Mutations in an antibody Fv against a winged helix-turn-helix protein

The target is a winged helix-turn-helix domain-containing protein: MDSQSEQILKYLQAGNALTPLEALRKFNCLRLGARIYDLRQQGYVINSLIIKDDISGKRYARYSLVSLN

The starting Fv, with each chain numbered sequentially: VH: QVQLQQSGPRLVRPSQTLSLTCAISGDSISNNDYAWSWIRQSPSRGLEWLGRTLLILIWVNDYAVSVKSRITVNPDTSRNQFTLQLNSVTPEDTALYYCARTKLRSVEDDFGYFDYWGQGTLVTVSS VL: QSALTQPASVSGSPGQSITISCTGTSSGGVKYYFFNWYQQHPDKAPKVLLYEASKRASGVSSRFSGSKSGNTASLTISGLQAEDQADYHCSSDGSNEGHVFGGGTKLTVL

Predicted starting complex, target first:
């Protein structure tokens, strides 16, 4: 797991949700989707909520780690 | 129905900036199911993805490591087009340049493939 | 610089099946996610054949099929025809490199 994926995982494990724009700003991550895919392949259960931005009408995902308990 | 029409100079001198434009018809550049890429092809390197622009509420750029210090891809929503600027060119930048639409796999990730390509522009970098 | 390795050339006779491989190296810890295949005839832009290793693009003949095992994707062309003579390119998203193409394979139909 690379350093960027570790930062994202820790952020999600702390109970935070993450969007692509936040990932760019917080972690300089241009490819959040790829990092989430990697984490899911490693067995992490990460939920995605598809949001439509009211102003632009564009859709994006908001990711959160699913707590088993 | 989607067409990508390229334009720009075909001869560029070393150390100058290569600039190309890709005009989109049949779709909107702001359609965020897609990203907008530049790709080049040469006998020595084959096909080489250079970079893309995509809209994730703001426009962001994703560039190949090999060119990221020299490249800019700019969307122009008012003209429904996007541009390539490649600075400080050398003869090794001589190639057939394509623009392409990247069909994104899903809104949840940013993987994709190139479903429509421009006609290609052979750019020669020489004195 | 391509981290996806393809054979430089392959050949086959009309009616045969041929397979073209595309292998991503794992050097430096780079991952290759979803493989795609493009056909390119002389003086034409590439045309997508397959995406996500095995899914056919619209209008692509079922003679074109694909698979993936580990970091190796395979394109199989069955019932080889003269018009299949072209260059074939694989591509994938690399974890640290953005999008990458293989070096290409020239298919000759004899």
């Amino acid at each position: 797991m690379d350093s960027q994926s570790e930062q994202i995982l820790k952020y999600l494990q702390a109970g935070n949700a993450l969007t692509p724009l936040e990932a760019l700003r917080k972690f300089n991550c241009l490819r959040l989707g790829a990092r989430i895919y990697d984490l899911r392949q490693q067995g992490y259960v990460i939920n995605s909520l598809i949001i439509k931005d009211d102003i632009s009408g564009k859709r994006y995902a908001r990711y959160s780690l699913v707590s088993l308990n | 129905q989607v067409q990508l029409q390229q334009s720009g100079p075909r001869l560029v001198r070393p150390s100058q900036t290569l600039s190309l434009t890709c005009a989109i018809s049949g779709d909107s550049i702001s359609n965020n199911d897609y990203a907008w890429s530049w790709i080049r092809q040469s006998p020595s390197r084959g096909l080489e993805w250079l970079g893309r622009t995509l809209l994730i509420l703001i426009w962001v750029n994703d560039y190949a490591v090999s060119v990221k210090s020299r490249i800019t891809v700019n969307p122009d929503t008012s003209r429904n087009q996007f541009t390539l600027q490649l600075n400080s060119v050398t003869p090794e930048d001589t190639a057939l340049y394509y623009c392409a639409r990247t069909k994104l796999r899903s809104v949840e990730d940013d993987f994709g493939y190139f479903d429509y390509w421009g006609q290609g522009t052979l750019v020669t970098v020489s004195s | 610089q391509s981290a996806l390795t393809q054979p430089a050339s392959v050949s086959g006779s009309p009616g045969q099946s041929i397979t073209i491989s595309c292998t991503g190296t794992s050097s430096g810890g780079v991952k290759y996610y979803f493989f795609n295949w493009y056909q390119q005839h002389p003086d034409k832009a590439p045309k997508v054949l397959l995406y996500e290793a095995s899914k056919r693009a619209s209008g692509v003949s079922s003679r074109f099929s694909g698979s993936k095992s580990g970091n190796t994707a395979s394109l199989t062309i069955s019932g080889l025809q003269a018009e299949d003579q072209a260059d074939y390119h694989c591509s994938s998203d690399g974890s640290n490199e953005g999008h990458v193409f293989g070096g290409g394979t020239k298919l000759t139909v004899l």

All structures and changes in binding described here come from computation, and none has been confirmed by experiment.

1. Heavy-chain Asp33, in CDR-H1, forms a salt bridge with target Arg59. Which way does predicted affinity move with Asp33Glu? Result: Nowhere; it stays about level, and the starting design remains the running best. Glutamate keeps the charge but finds no lasting contact, which suggests that this salt bridge contributes little.

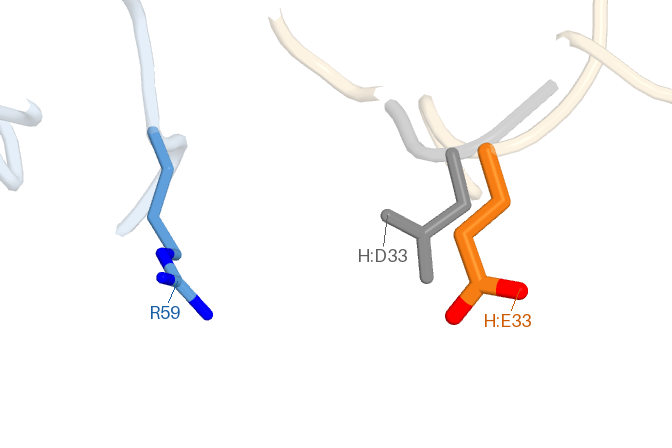
Heavy-chain Asp33Glu beside target Arg59, with the old side chain gray, the new one orange and the target blue. In every panel, a dashed line is a polar contact in that particular model; the text counts only contacts that most of the models share.

2. Heavy-chain Leu55 in CDR-H2 rests against target Lys58, and heavy-chain Phe111 in CDR-H3 covers Ala34 and Tyr37 on a target helix. Does Leu55Gln + Phe111Val give the target a stronger predicted partner than the running best? Result: No, an equivalent one, and the pair is set aside. Gln55 only grazes Lys58, and Val111 hardly reaches target Arg31 and Ala34. Among other shifts, heavy-chain Asp110 trades its salt bridge with Arg31 for hydrogen bonds to the target backbone. The mutations could both be neutral, or they could cancel.

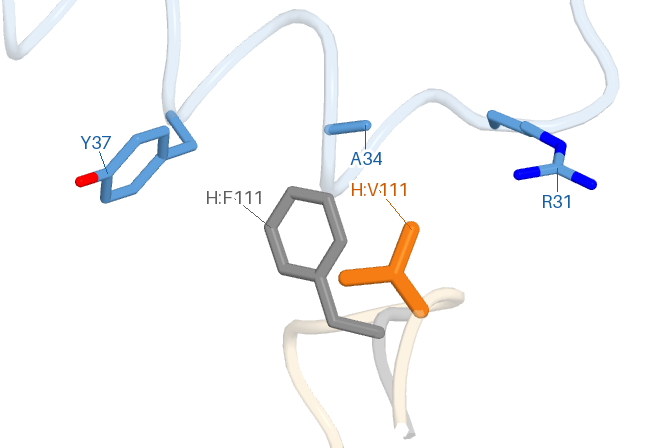
Heavy-chain Phe111Val with target Arg31, Ala34 and Tyr37.

3. Heavy-chain Phe111Met replaces that same ring on target Ala34 and Tyr37 with a flexible hydrophobic chain. How should this mutant rank against the running best in predicted binding? Result: Below it. The model cannot place the mutant reliably, so its contacts are unknown. A flat, rigid ring may fit this helix face better than methionine does.

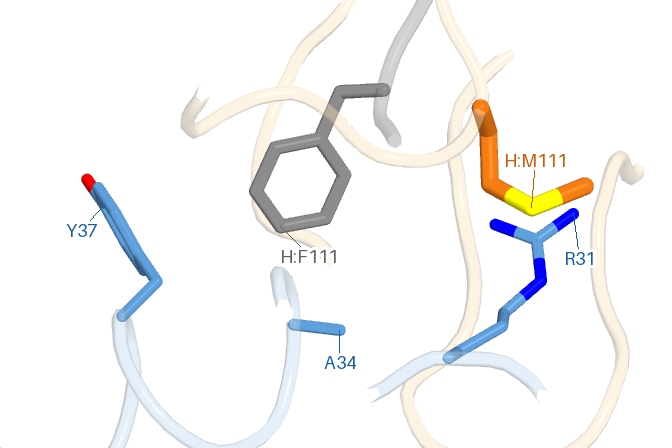
Heavy-chain Phe111Met, overlaid on the earlier pose, with target Arg31, Ala34 and Tyr37.

4. Heavy-chain Ile56, in CDR-H2, sits against target Pro20. Claim: the Ile56Gly mutant and the running best bind about equally in the model. True or false? Result: False; the mutant is predicted to bind far worse, and no dependable bound structure emerges. Glycine removes the hydrophobic side chain and loosens the backbone, and either effect could be responsible.

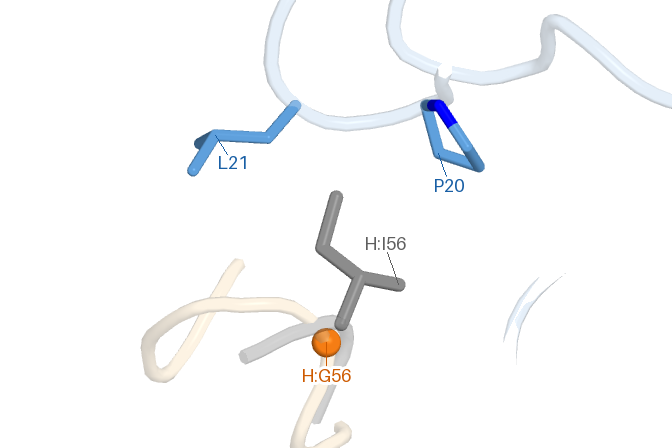
Heavy-chain Ile56Gly, overlaid on the earlier pose, with target Pro20 and Leu21.

5. Heavy-chain Asp109 in CDR-H3 lies against target Gly33, while light-chain Asp93 in CDR-L3 forms a salt bridge with target Arg31. Where does predicted affinity go with heavy-chain Asp109Asn + light-chain Asp93Gln? Result: Steeply downward, with the binding geometry left uncertain. Removing negative charge near target Arg31 and Arg35 plausibly weakens the attraction, but the loss cannot be assigned to either mutation alone.

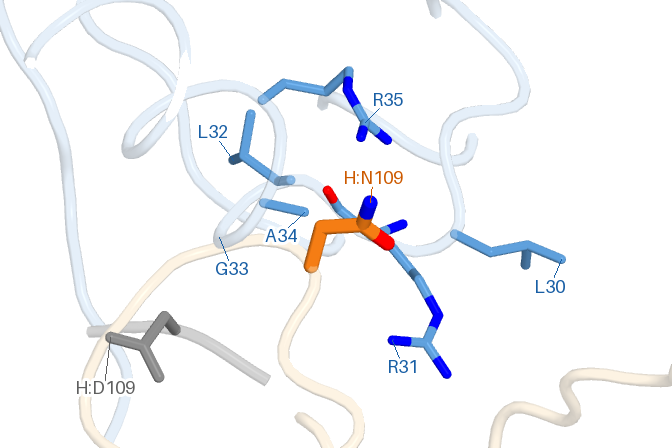
Heavy-chain Asp109Asn, overlaid on the earlier pose, with target Leu30 through Arg35.

6. Light-chain Lys31 in CDR-L1 makes a salt bridge with target Asp38, and light-chain Gly98 in CDR-L3 just brushes target Arg31. Is Lys31Arg + Gly98Ala predicted to make a stronger partner than the running best? Result: No, a weaker one, and its placement is too uncertain to show contacts. The charge is preserved, so added bulk at one site or the other may be the difficulty.

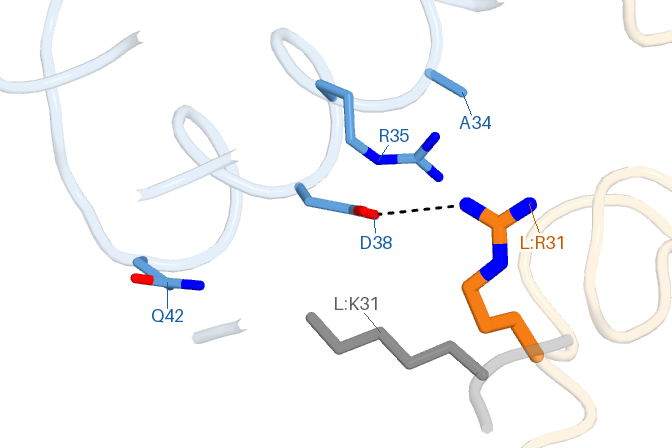
Light-chain Lys31Arg with target Ala34, Arg35, Asp38 and Gln42.

7. Heavy-chain Leu55Gln now comes alone, changing the leucine that rests on target Lys58. Where does its predicted binding rank against the running best? Result: Above it, and this mutant becomes the running best. Glutamine still lies along Lys58 and adds a hydrogen bond, apparently suiting both the lysine's hydrocarbon stem and its charged tip. This suggests that heavy-chain Phe111Val cancelled a benefit in mutant 2.

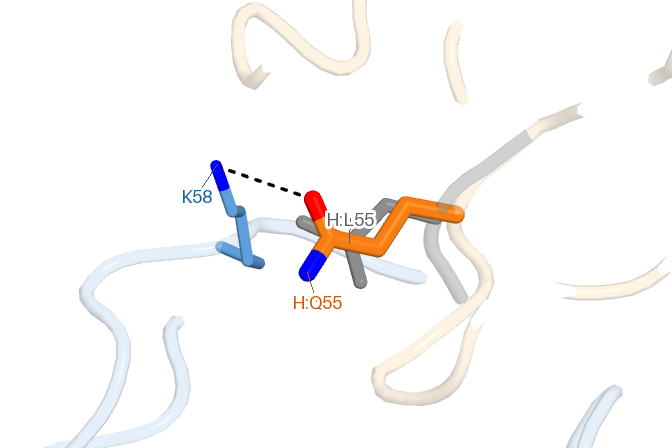
Heavy-chain Leu55Gln with target Lys58.

8. Heavy-chain Ile56Pro changes the isoleucine that meets target Pro20. Claim: this mutant and the running best have about equal predicted affinity. True or false? Result: False; the mutant is computed to bind far worse and has no trustworthy docked structure. Proline is nonpolar, but it constrains the backbone and lacks isoleucine's reach. Taken with the glycine result, this points to a need for isoleucine's side chain, the loop shape it permits, or both.

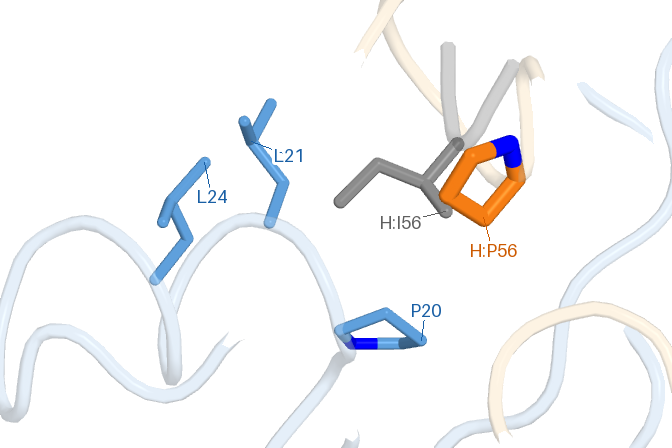
Heavy-chain Ile56Pro, overlaid on the earlier pose, with target Pro20, Leu21 and Leu24.

9. Heavy-chain Asn32 in CDR-H1 touches target Lys58 and hydrogen bonds to the backbone of target Arg59; light-chain Gly94 in CDR-L3 skims target Arg31. Which way does predicted affinity move with heavy-chain Asn32Asp + light-chain Gly94Thr? Result: Upward, and both mutations join the running best. Asp32 keeps the old contacts and now also lies against Arg59, forming a salt bridge with it. Thr94 makes no steady contact, while heavy-chain Leu57 gains one with target Leu21. The new charge pair is a plausible explanation, although neither mutation is tested alone.

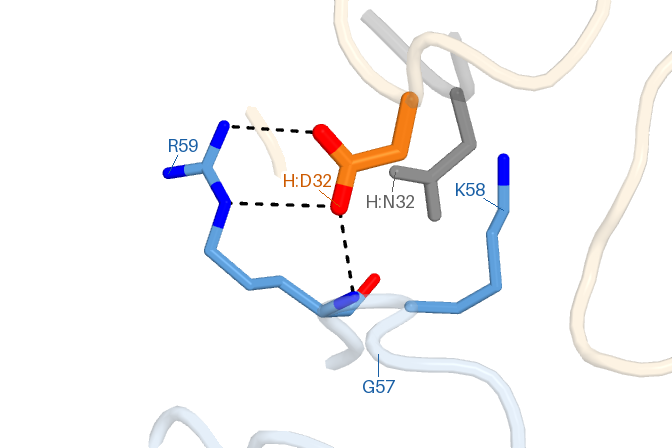
Heavy-chain Asn32Asp with target Gly57, Lys58 and Arg59.

10. Heavy-chain Phe111Tyr adds a hydroxyl to the ring covering target Ala34 and Tyr37. Does the target get a stronger predicted partner than the running best? Result: No, a weaker one. The ring keeps its contacts, but light-chain Lys31 loses its salt bridge to target Asp38, light-chain Tyr33 loses its hydrogen bond to target Arg35, and heavy-chain Leu57 leaves target Leu21. Making room for the hydroxyl may disturb the wider interface.

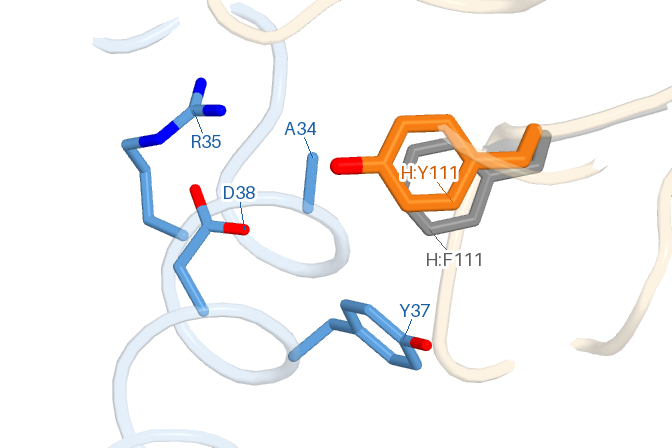
Heavy-chain Phe111Tyr with target Ala34, Arg35, Tyr37 and Asp38.

11. Heavy-chain Leu57, in CDR-H2, nestles among target Leu21, Asp53, Lys58 and Tyr60. How should Leu57Gly rank against the running best in modelled binding? Result: Below it. Glycine holds none of those contacts, and a new one between heavy-chain Ile56 and target Leu24 does not make up the difference. Leucine probably fills a space between the target's helix and strands.

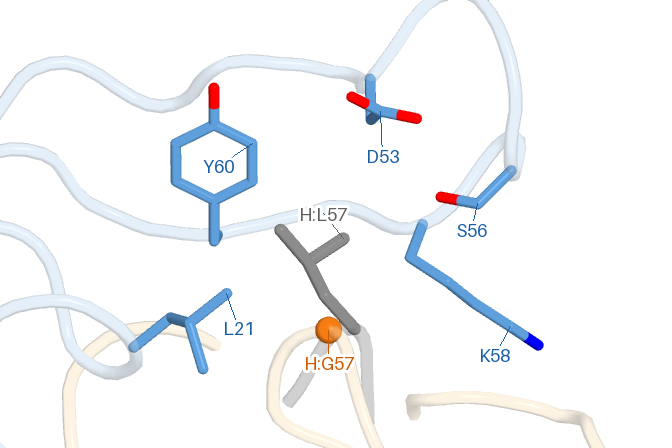
Heavy-chain Leu57Gly with target Leu21, Asp53, Ser56, Lys58 and Tyr60.

12. Heavy-chain Arg52, in CDR-H2, holds its positive charge close to target Arg31. Claim: the Arg52Trp mutant and the running best are predicted to bind about equally. True or false? Result: True, and the running best stays. Tryptophan removes the like charge without settling against the target, and light-chain Thr94 gains a backbone hydrogen bond to Arg31. The repulsion may be mild, or the bulky ring may offset its relief.

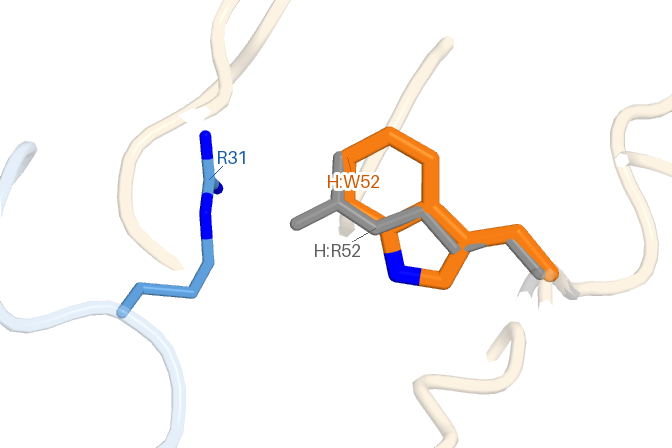
Heavy-chain Arg52Trp with target Arg31.

13. Light-chain Gly98 has only a glancing contact with target Arg31. In which direction does Gly98Arg move the predicted affinity? Result: Neither; it stays about level, and the mutation is not kept. Arg98 hydrogen bonds to the backbone of target Leu30 and lies against Arg31, and CDR-H2 gains hydrophobic contacts. However, Arg98 replaces heavy-chain Arg52 as a like charge beside Arg31, and light-chain Asp93 loses its salt bridge there. Gains and costs may balance.

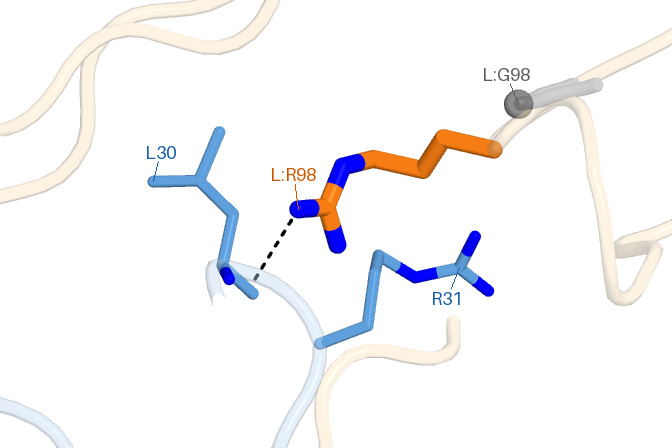
Light-chain Gly98Arg with target Leu30 and Arg31.

14. Light-chain Lys31Glu reverses the charge of the lysine paired with target Asp38. Is the mutant expected to be a stronger partner than the running best? Result: No, a weaker one. The salt bridge disappears, and glutamate finds no stable contact in its place. The likely cause is that an attraction has given way to an acid near another acid.

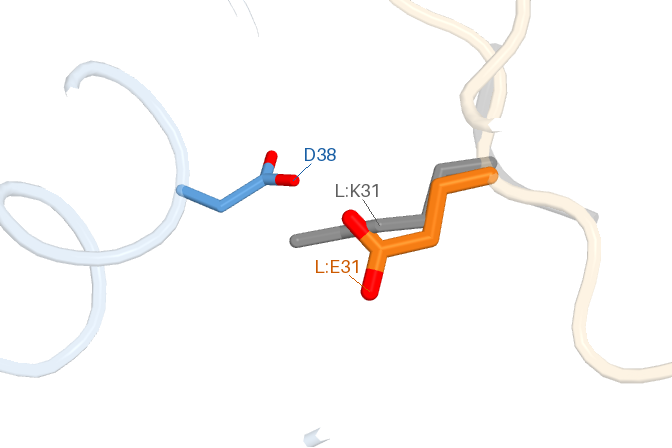
Light-chain Lys31Glu with target Asp38.

15. Heavy-chain Asp110, in CDR-H3, presses against target Arg31 and forms a salt bridge with it. Where does Asp110Phe rank against the running best in computed binding? Result: Below it. Phenylalanine finds no steady hold, and among other rearrangements heavy-chain Val107 loses contact with target Ile50 and Tyr60. The aspartate seems to supply a complementary charge and may also help keep the loop seated.

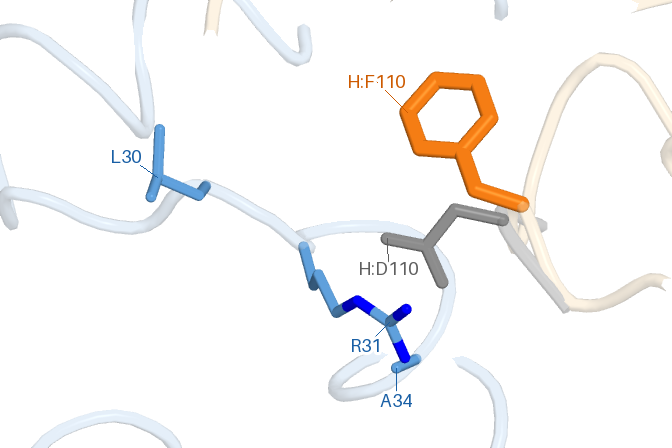
Heavy-chain Asp110Phe with target Leu30, Arg31 and Ala34.

16. Light-chain Gly98Ala, now alone, adds a methyl group where glycine brushes target Arg31. Claim: this mutant and the running best bind about equally in the model. True or false? Result: False; the mutant is predicted to bind better and becomes the running best. Ala98 still only grazes Arg31. Heavy-chain Val60 meets target Leu30 and light-chain Thr94 gains a backbone hydrogen bond to Arg31, while light-chain Asp93 loses its salt bridge and heavy-chain Asp32 lies less closely on target Arg59. These contacts do not clearly explain the gain. The result casts suspicion on light-chain Lys31Arg in mutant 6, although the background there differs.

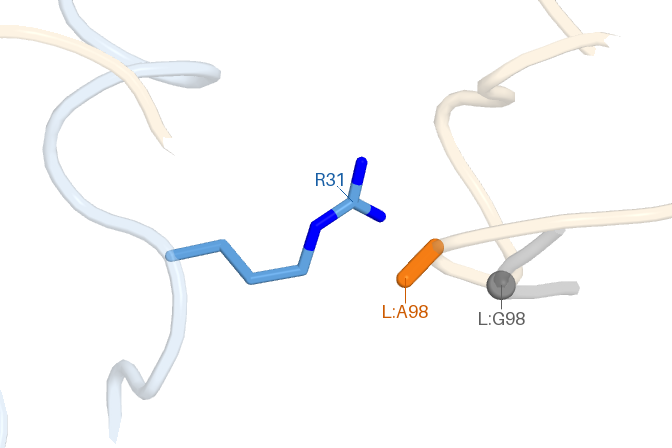
Light-chain Gly98Ala with target Arg31.

The best design overall carries heavy-chain Asn32Asp + Leu55Gln and light-chain Gly94Thr + Gly98Ala. It is predicted to bind far better than the start, and its interface is modelled with confidence.

Its sequence is: VH: QVQLQQSGPRLVRPSQTLSLTCAISGDSISNDDYAWSWIRQSPSRGLEWLGRTLQILIWVNDYAVSVKSRITVNPDTSRNQFTLQLNSVTPEDTALYYCARTKLRSVEDDFGYFDYWGQGTLVTVSS VL: QSALTQPASVSGSPGQSITISCTGTSSGGVKYYFFNWYQQHPDKAPKVLLYEASKRASGVSSRFSGSKSGNTASLTISGLQAEDQADYHCSSDTSNEAHVFGGGTKLTVL

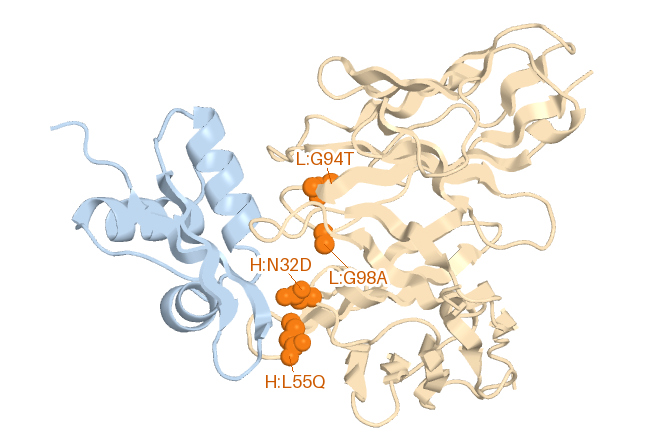
The final complex, with the target pale blue, the binder pale orange and the side chains that differ from the start as orange spheres.

What, then, does this target want from a binder? The predictions favor well-fitted hydrophobic side chains: heavy-chain Ile56 on target Pro20, heavy-chain Leu57 between target Leu21 and Tyr60, and heavy-chain Phe111 on target Ala34 and Tyr37. Around these they favor complementary charges, with heavy-chain Asp110 facing target Arg31 and light-chain Lys31 facing target Asp38. Heavy-chain Asp32 against target Arg59 fits that pattern, though its evidence comes from a double mutant. They also favor a hydrogen-bonding glutamine at heavy-chain 55, beside target Lys58, and a small alanine at light-chain 98. Heavy-chain Val107 and Glu108 contact the target's strands, and light-chain Tyr33 its helix, but none of them is varied.

The predictions argue most strongly against glycine or proline at heavy-chain 56 and against neutralizing heavy-chain Asp109 and light-chain Asp93 together. They also disfavor glycine at heavy-chain 57, phenylalanine at heavy-chain 110, glutamate at light-chain 31, and even methionine or tyrosine at heavy-chain 111. Some salt bridges appear dispensable, since those of heavy-chain Asp33 and light-chain Asp93 can each disappear with no net loss of predicted affinity.